# Nanobody mutations at the interface with a Fusarium small secreted protein

The target is a small secreted protein from Fusarium: MHYTTILSTILSLAVATSANAAALNPRATRKANEFVSDNCAQGTASYEHNSGFINDVTMDDTSNSVYFAAGPWFYYDGKTENGGSCTGNLLGSWANDNDHPCVNLNQRGGDSRRIRCVRWNNGI

The starting nanobody, numbered sequentially along its chain: QVKLEESGGGLVQAGGSLRLSCAASGRIYSISTIGWFRQTPGKERELVAAIDIRDGSTHYADSVKGRFTISRDNAKSTVYLQMNSLKPEDTAVYYCAAELSDSDEDYWGPGTQVTVSS

Predicted complex (target, then binder):
């Protein structure tokens, strides 16, 4: 005379939906990490920039390459000023295609203009 | 949820020093990065400094490099901003903010006023 046992299977599905919205959309970790070498060689890292808070990164004058994650990243020939955006001319970009490129700051396929600042842009 | 509370703001003469604190509570295990931001009226909020809680790597805005130092005390769940050689241009409301490794949601403190007199 107790027909209450059928309800147990429905409750297990409801529990999964309340906790997982944030877990299903983890934030990708941006990286714009500088290296003294020109090819991101292991052991030559100099400055690490591993945060979604960091949109504009001046390249130190001693750096010769940069390692990216979680694009897109845009390259400029002018440094930030007063904590603002990159300045100067746009030199190129890297789209987020799940590659983790190492970019030579001093030349790229015959382009010898030095990258002095990189900027993350979420497409807006 | 994460709660952040800033302290240590105030009035200081140019060339002086202040130390800001950002105490974190709640889901602190999910925090990946703490950042200090500042804002003056009519301007966009700007990043001042950030620290990766997991590996200790730091980032500074060019305008504060060599003058400001961000640090952490993981035992107290607190991040500090040591501000030396202060200039009138550093006058702003300073906010701490947290990024989480498992959420798109950022968390912000209520802010603390820093005023640098000339």
């Amino acid at each position: 005379m107790h027909y209450t046992t059928i309800l147990s299977t429905i409750l297990s599905l409801a529990v999964a939906t309340s906790a997982n919205a944030a877990a299903l959309n983890p934030r990708a970790t941006r990286k714009a990490n500088e290296f003294v070498s020109d090819n991101c060689a292991q052991g030559t890292a100099s400055y690490e920039h591993n945060s979604g808070f960091i949109n504009d990164v001046t390249m130190d004058d001693t750096s010769n390459s940069v390692y990216f994650a979680a694009g897109p990243w845009f390259y400029y020939d002018g440094k930030t000023e007063n904590g603002g955006s990159c300045t100067g001319n746009l030199l190129g970009s890297w789209a987020n295609d799940n590659d983790h490129p190492c970019v030579n700051l001093n030349q790229r396929g015959g382009d010898s203009r030095r990258i002095r600042c990189v900027r993350w842009n979420n497409g807006i | 949820q994460v709660k952040l509370e800033e302290s240590g703001g105030g009035l200081v003469q140019a060339g002086g020093s202040l130390r800001l604190s950002c105490a974190a509570s709640g889901r602190i295990y999910s925090i990946s990065t703490i950042g200090w931001f500042r804002q003056t009226p009519g301007k966009e909020r700007e990043l001042v400094a950030a620290i990766d809680i997991r590996d200790g790597s730091t980032h500074y805005a060019d305008s504060v490099k060599g003058r400001f130092t961000i640090s952490r005390d993981n035992a107290k769940s607190t991040v500090y901003l040591q501000m030396n050689s202060l200039k009138p241009e550093d006058t702003a409301v300073y906010y701490c903010a947290a990024e989480l490794s498992d959420s798109d949601e950022d968390y912000w403190g209520p802010g603390t006023q820093v005023t640098v007199s000339s």

All structures and mutation effects described here come from computation, not from experiment.

## CDR2 and the surface around target F53

The first step changes the binder from D to E at position 52, S to M at 57 and E to D at 105. Predicted binding is improved, and this design becomes the current lead. In CDR2, D52 only grazes target N50, whereas the longer E52 rests against target I54 in a shifted pose. M57 brushes target H49, and D105 in CDR3 makes no lasting contact. The added reach may help, but no mutation is tested alone.

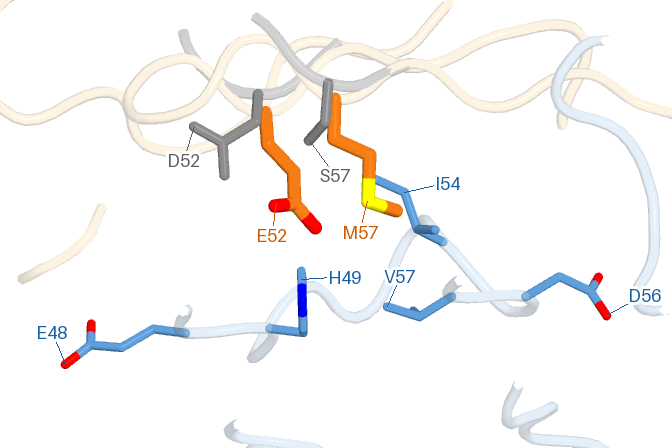
D to E at position 52 and S to M at 57 near target H49 and I54, with the old binder overlaid on the new pose (old side chains gray, new orange, target blue). In every panel, a dashed line is a polar contact in that particular model; the text follows the consensus of the predictions, so the two can differ.

The next step combines I to V at position 34, G to N at 35, D to E at 104 and D to N at 106. It scores far below the current lead. No reliable pose emerges, so the cause is uncertain, although neutral N106 cannot keep the salt bridge from D106 to target R27.

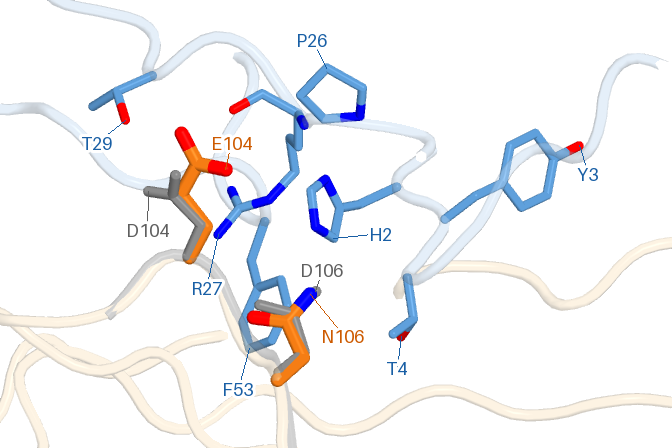
D to E at position 104 and D to N at 106, overlaid on the earlier pose near target R27, T29 and F53.

With T to R at position 33, D to V at 55 and D to T at 104, predicted affinity decreases sharply. T33 in CDR1 lies against target S51 and F53, where a long, charged arginine may not fit. The variant cannot be placed with confidence.

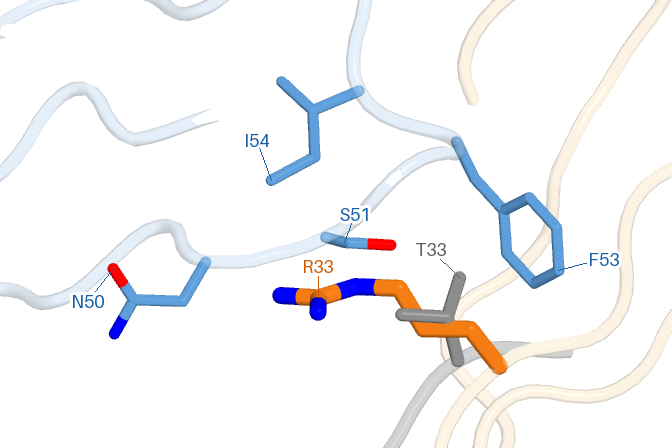
T to R at position 33, with target N50, S51, F53 and I54.

Changing T to D at position 33, D to N at 55 and A to T at 98 is predicted to diminish binding greatly. The pose is again uncertain. Binder positions 33 and 98 both border target F53, whose ring may tolerate neither a nearby charge nor added bulk.

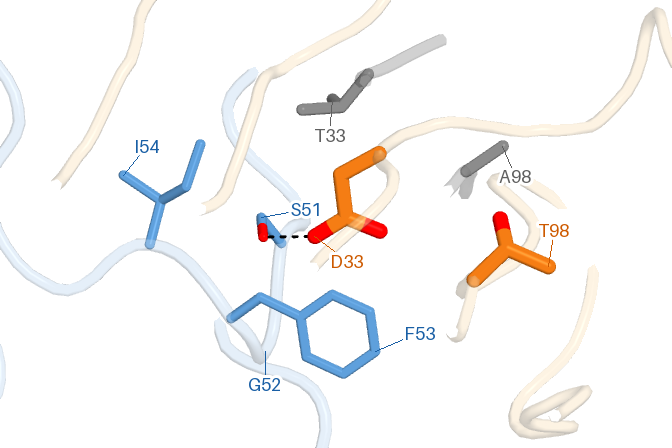
T to D at position 33 and A to T at 98, with target S51 through I54.

## CDR1 and the contact with target I54

Pairing T to S at position 33 with D to S at 104 reduces predicted binding. Lacking threonine's methyl group, S33 only skims target S51 and F53 in a shifted pose. S104 settles against target R27, apparently without compensating.

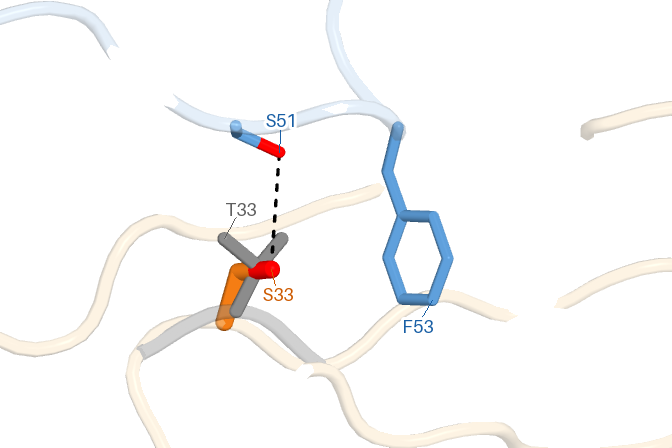
T to S at position 33 beside target S51 and F53, with the old binder overlaid on the new pose.

A variant with H to Y at position 59 and D to S at 104 scores below the current lead. The pose moves, yet either ring at CDR2 position 59 lies against target I54, and residue 104 stays marginal. These contacts do not explain the decline.

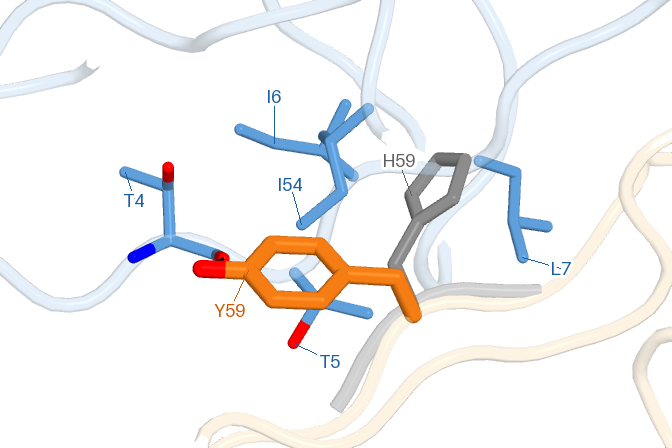
H to Y at position 59 near target I54 and T4 through L7, with the old binder overlaid on the new pose.

The following step joins S to D at position 32 with T to S at 33, H to Y at 59 and D to S at 104. Predicted affinity increases, and all four mutations are carried forward. Where S32 has no stable partner, D32 forms a salt bridge with target R27 and a hydrogen bond with target N50. S33 hydrogen-bonds to target S51, Y59 stays on target I54, and S104 is free.

As the pose shifts, binder A50, E52 and D55 gain packing against target F53, H49 and Y47, respectively. Binder E52 leaves target I54, A97 leaves target F53, and D106 loses its salt bridge. Because the other three mutations appear in weaker variants, D32 is a plausible driver, though the combination itself may matter.

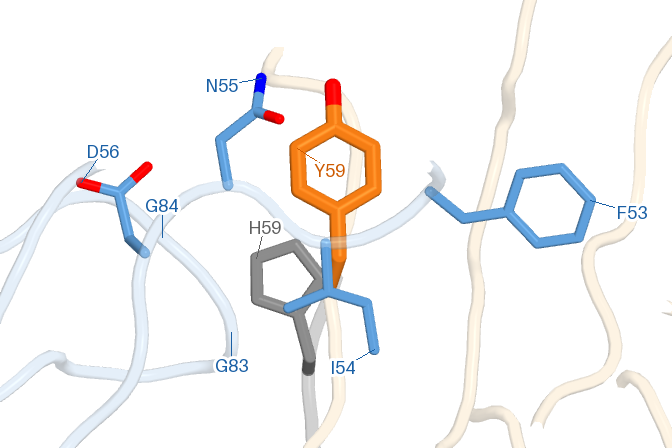
H to Y at position 59, with target F53, I54, D56 and G83.

## CDR3 and the contacts around target R27

Mutating I to P at position 34 and L to K at 100 is expected to give a much weaker binder. No dependable pose is found. Proline may distort the backbone next to binder D32 and S33. Lysine adds a potentially repulsive charge where the L100 backbone hydrogen-bonds to target R27.

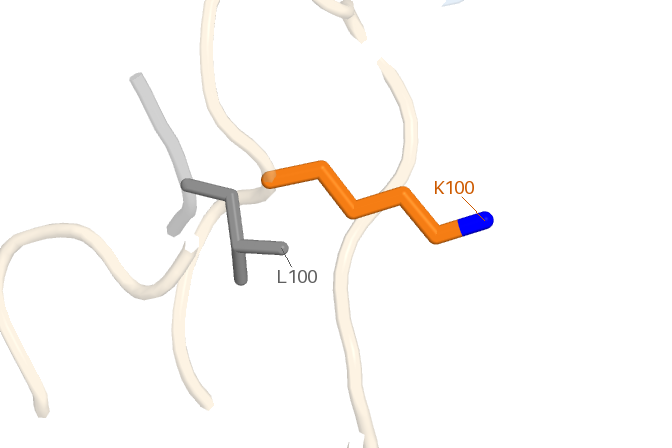
L to K at position 100, overlaid on the earlier pose.

After A to P at position 50, S to N at 101 and S to A at 103, predicted binding is greatly reduced. P50 retains alanine's contacts with target F53 and I54, and the two CDR3 positions remain peripheral. The pose changes, however, removing the bridge from binder D32 to target R27 and the packing of binder L47 and Y59 against target F53 and I54. New salt bridges, from binder R54 to target E48 and binder D106 to target R27, seem insufficient replacements.

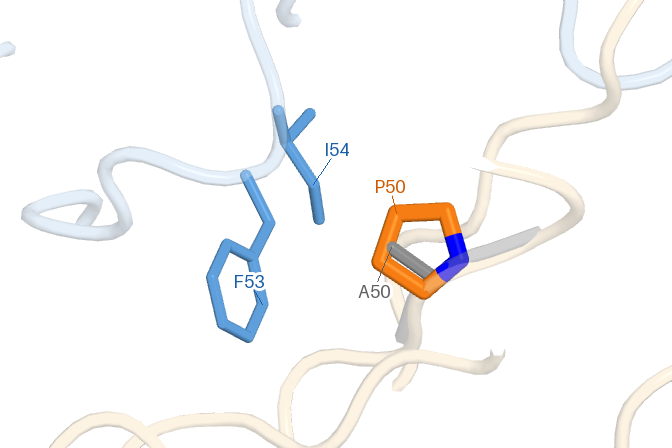
A to P at position 50, with target F53 and I54.

Another step introduces D to G at position 32, Y to K at 59, L to D at 100 and D to S at 102. Predicted affinity decreases. G32 and D100 both lose hold of target R27, and binder L47 slips off target F53. K59 keeps contact with target I54 and adds a salt bridge to target D56, which apparently does not repay those losses.

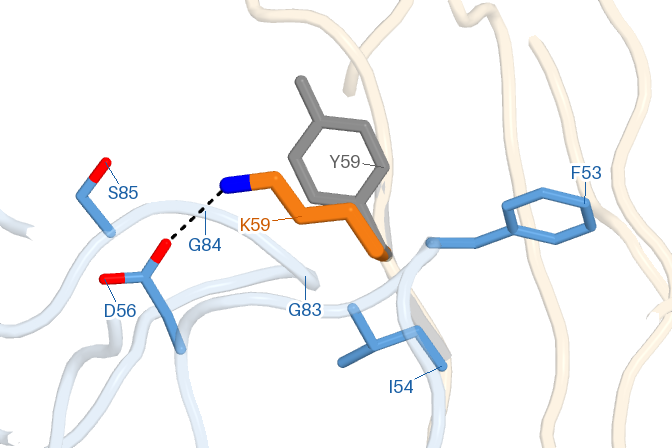
Y to K at position 59 near target I54 and D56, with the old binder overlaid on the new pose.

Together, S to T at position 33, D to G at 55, E to T at 99 and S to P at 103 score far below the current lead. E99 in CDR3 spans target R27, S51, G52 and F53, hydrogen-bonding to S51 and the G52 backbone. The shorter T99 reaches only F53, and binder D32 loses its links to target R27 and N50 as the pose moves. Dismantling this polar network probably outweighs the extra packing of T33.

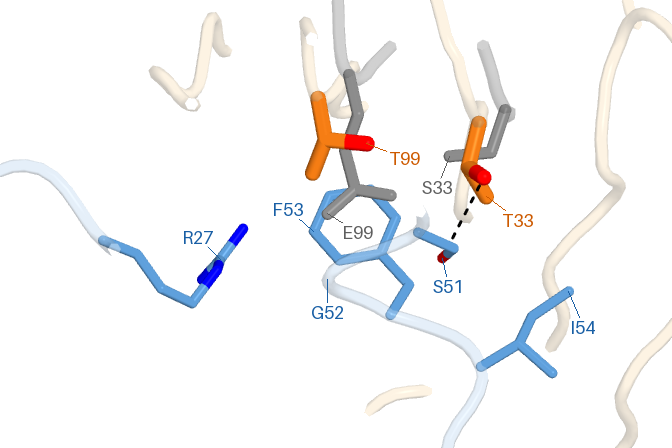
E to T at position 99 and S to T at 33, with target R27, S51, G52 and F53.

## The CDR2 edge and neighboring CDR1

Changing I to V at position 34 and D to G at 55 is predicted to boost binding, and both mutations enter the current lead. V34, like isoleucine, only grazes target F53. G55 gives up packing against target Y47 and a hydrogen bond to the target E48 backbone, while binder Y59 loosens from target I54. The contacts do not account for the gain, though glycine might ease strain in the CDR2 turn.

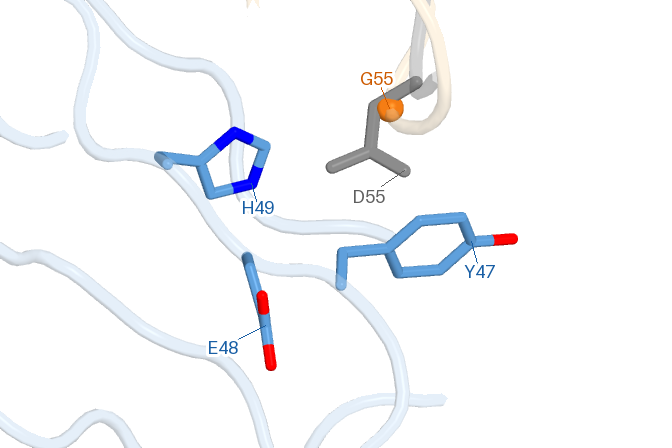
D to G at position 55, with target Y47, E48 and H49.

Restoring starting residues through V to I at position 34, M to S at 57, Y to H at 59 and S to D at 104 reduces predicted binding. In the current lead, M57 lies against target V57 and T58, a surface that serine scarcely reaches. Losing this nonpolar contact may explain the decline, even though H59 regains target I54 in the altered pose.

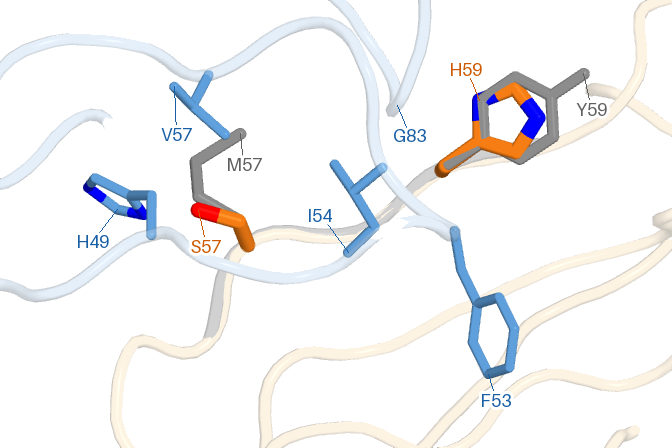
M to S at position 57 and Y to H at 59 near target H49, I54 and V57, with the old binder overlaid on the new pose.

With D to W at position 32 and E to R at 52, the design is expected to be a far weaker binder. It has no trustworthy pose. Tryptophan cannot reproduce the salt bridge to target R27, and arginine reverses the charge of a side chain that hydrogen-bonds to target H49. Either change could be responsible.

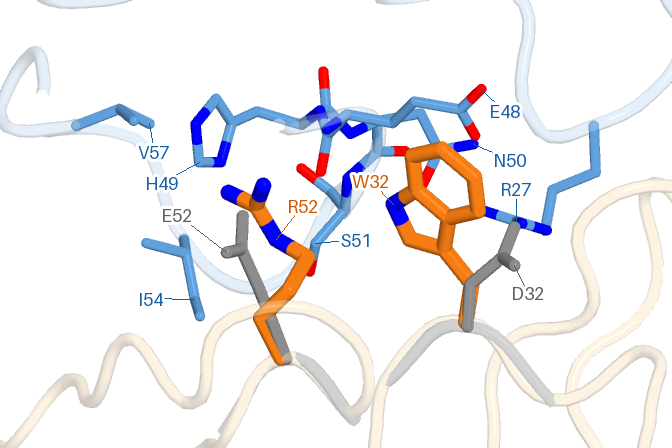
E to R at position 52 and D to W at 32, overlaid on the earlier pose near target R27, H49 and N50.

For S to F at position 33, G to R at 35, S to T at 103 and D to N at 106, predicted affinity decreases steeply. The binding geometry is unresolved. Phenylalanine removes the hydroxyl beside target S51, and large residues at binder positions 33 and 35 probably crowd target F53.

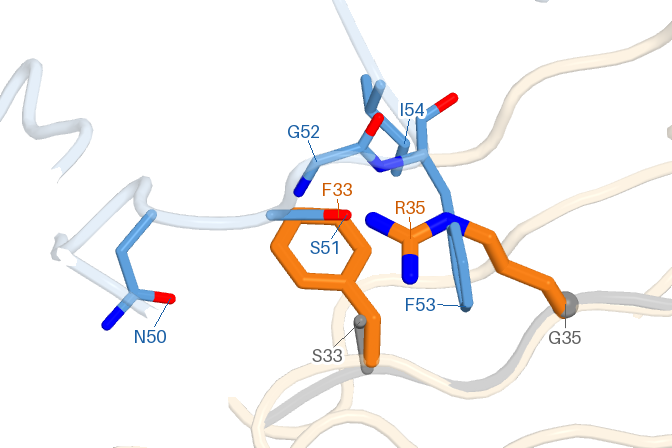
S to F at position 33 and G to R at 35, overlaid on the earlier pose near target S51, F53 and I54.

## What the target wants from a binder

The best design is the lead established by I to V at position 34 and D to G at 55. It also retains the new D32, S33, E52, M57, Y59, S104 and D105, and it scores far above the starting nanobody.

Its sequence is: QVKLEESGGGLVQAGGSLRLSCAASGRIYSIDSVGWFRQTPGKERELVAAIEIRGGMTYYADSVKGRFTISRDNAKSTVYLQMNSLKPEDTAVYYCAAELSDSSDDYWGPGTQVTVSS

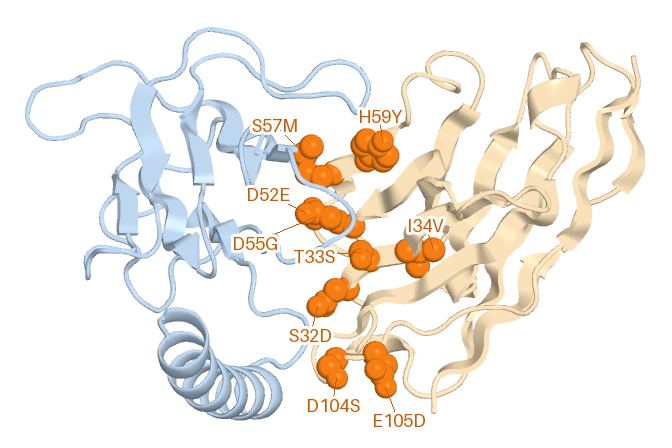
The final complex, with the target pale blue, the binder pale orange and side chains that differ from the start as orange spheres.

The predictions favor a nonpolar seat for target F53, formed by binder F37, L47 and A50, with A50 also meeting target I54. Beside it, they favor acidic side chains at binder positions 32 and 99, which pair with target R27 and hydrogen-bond to the target loop from N50 to G52. The CDR3 backbone at positions 100 and 103 also holds this arginine. A small hydroxyl residue suits position 33, while in CDR2, glutamate at 52 meets target H49 and methionine at 57 covers target V57 and T58.

The predictions disfavor bulk or charge at binder position 33, enlarging G35, proline at 34 or 50, and removing the acids at 32, 52 or 99. Salt bridges gained elsewhere do not appear to replace the central contacts. Because every step changes several residues, these preferences remain inferences from combinations.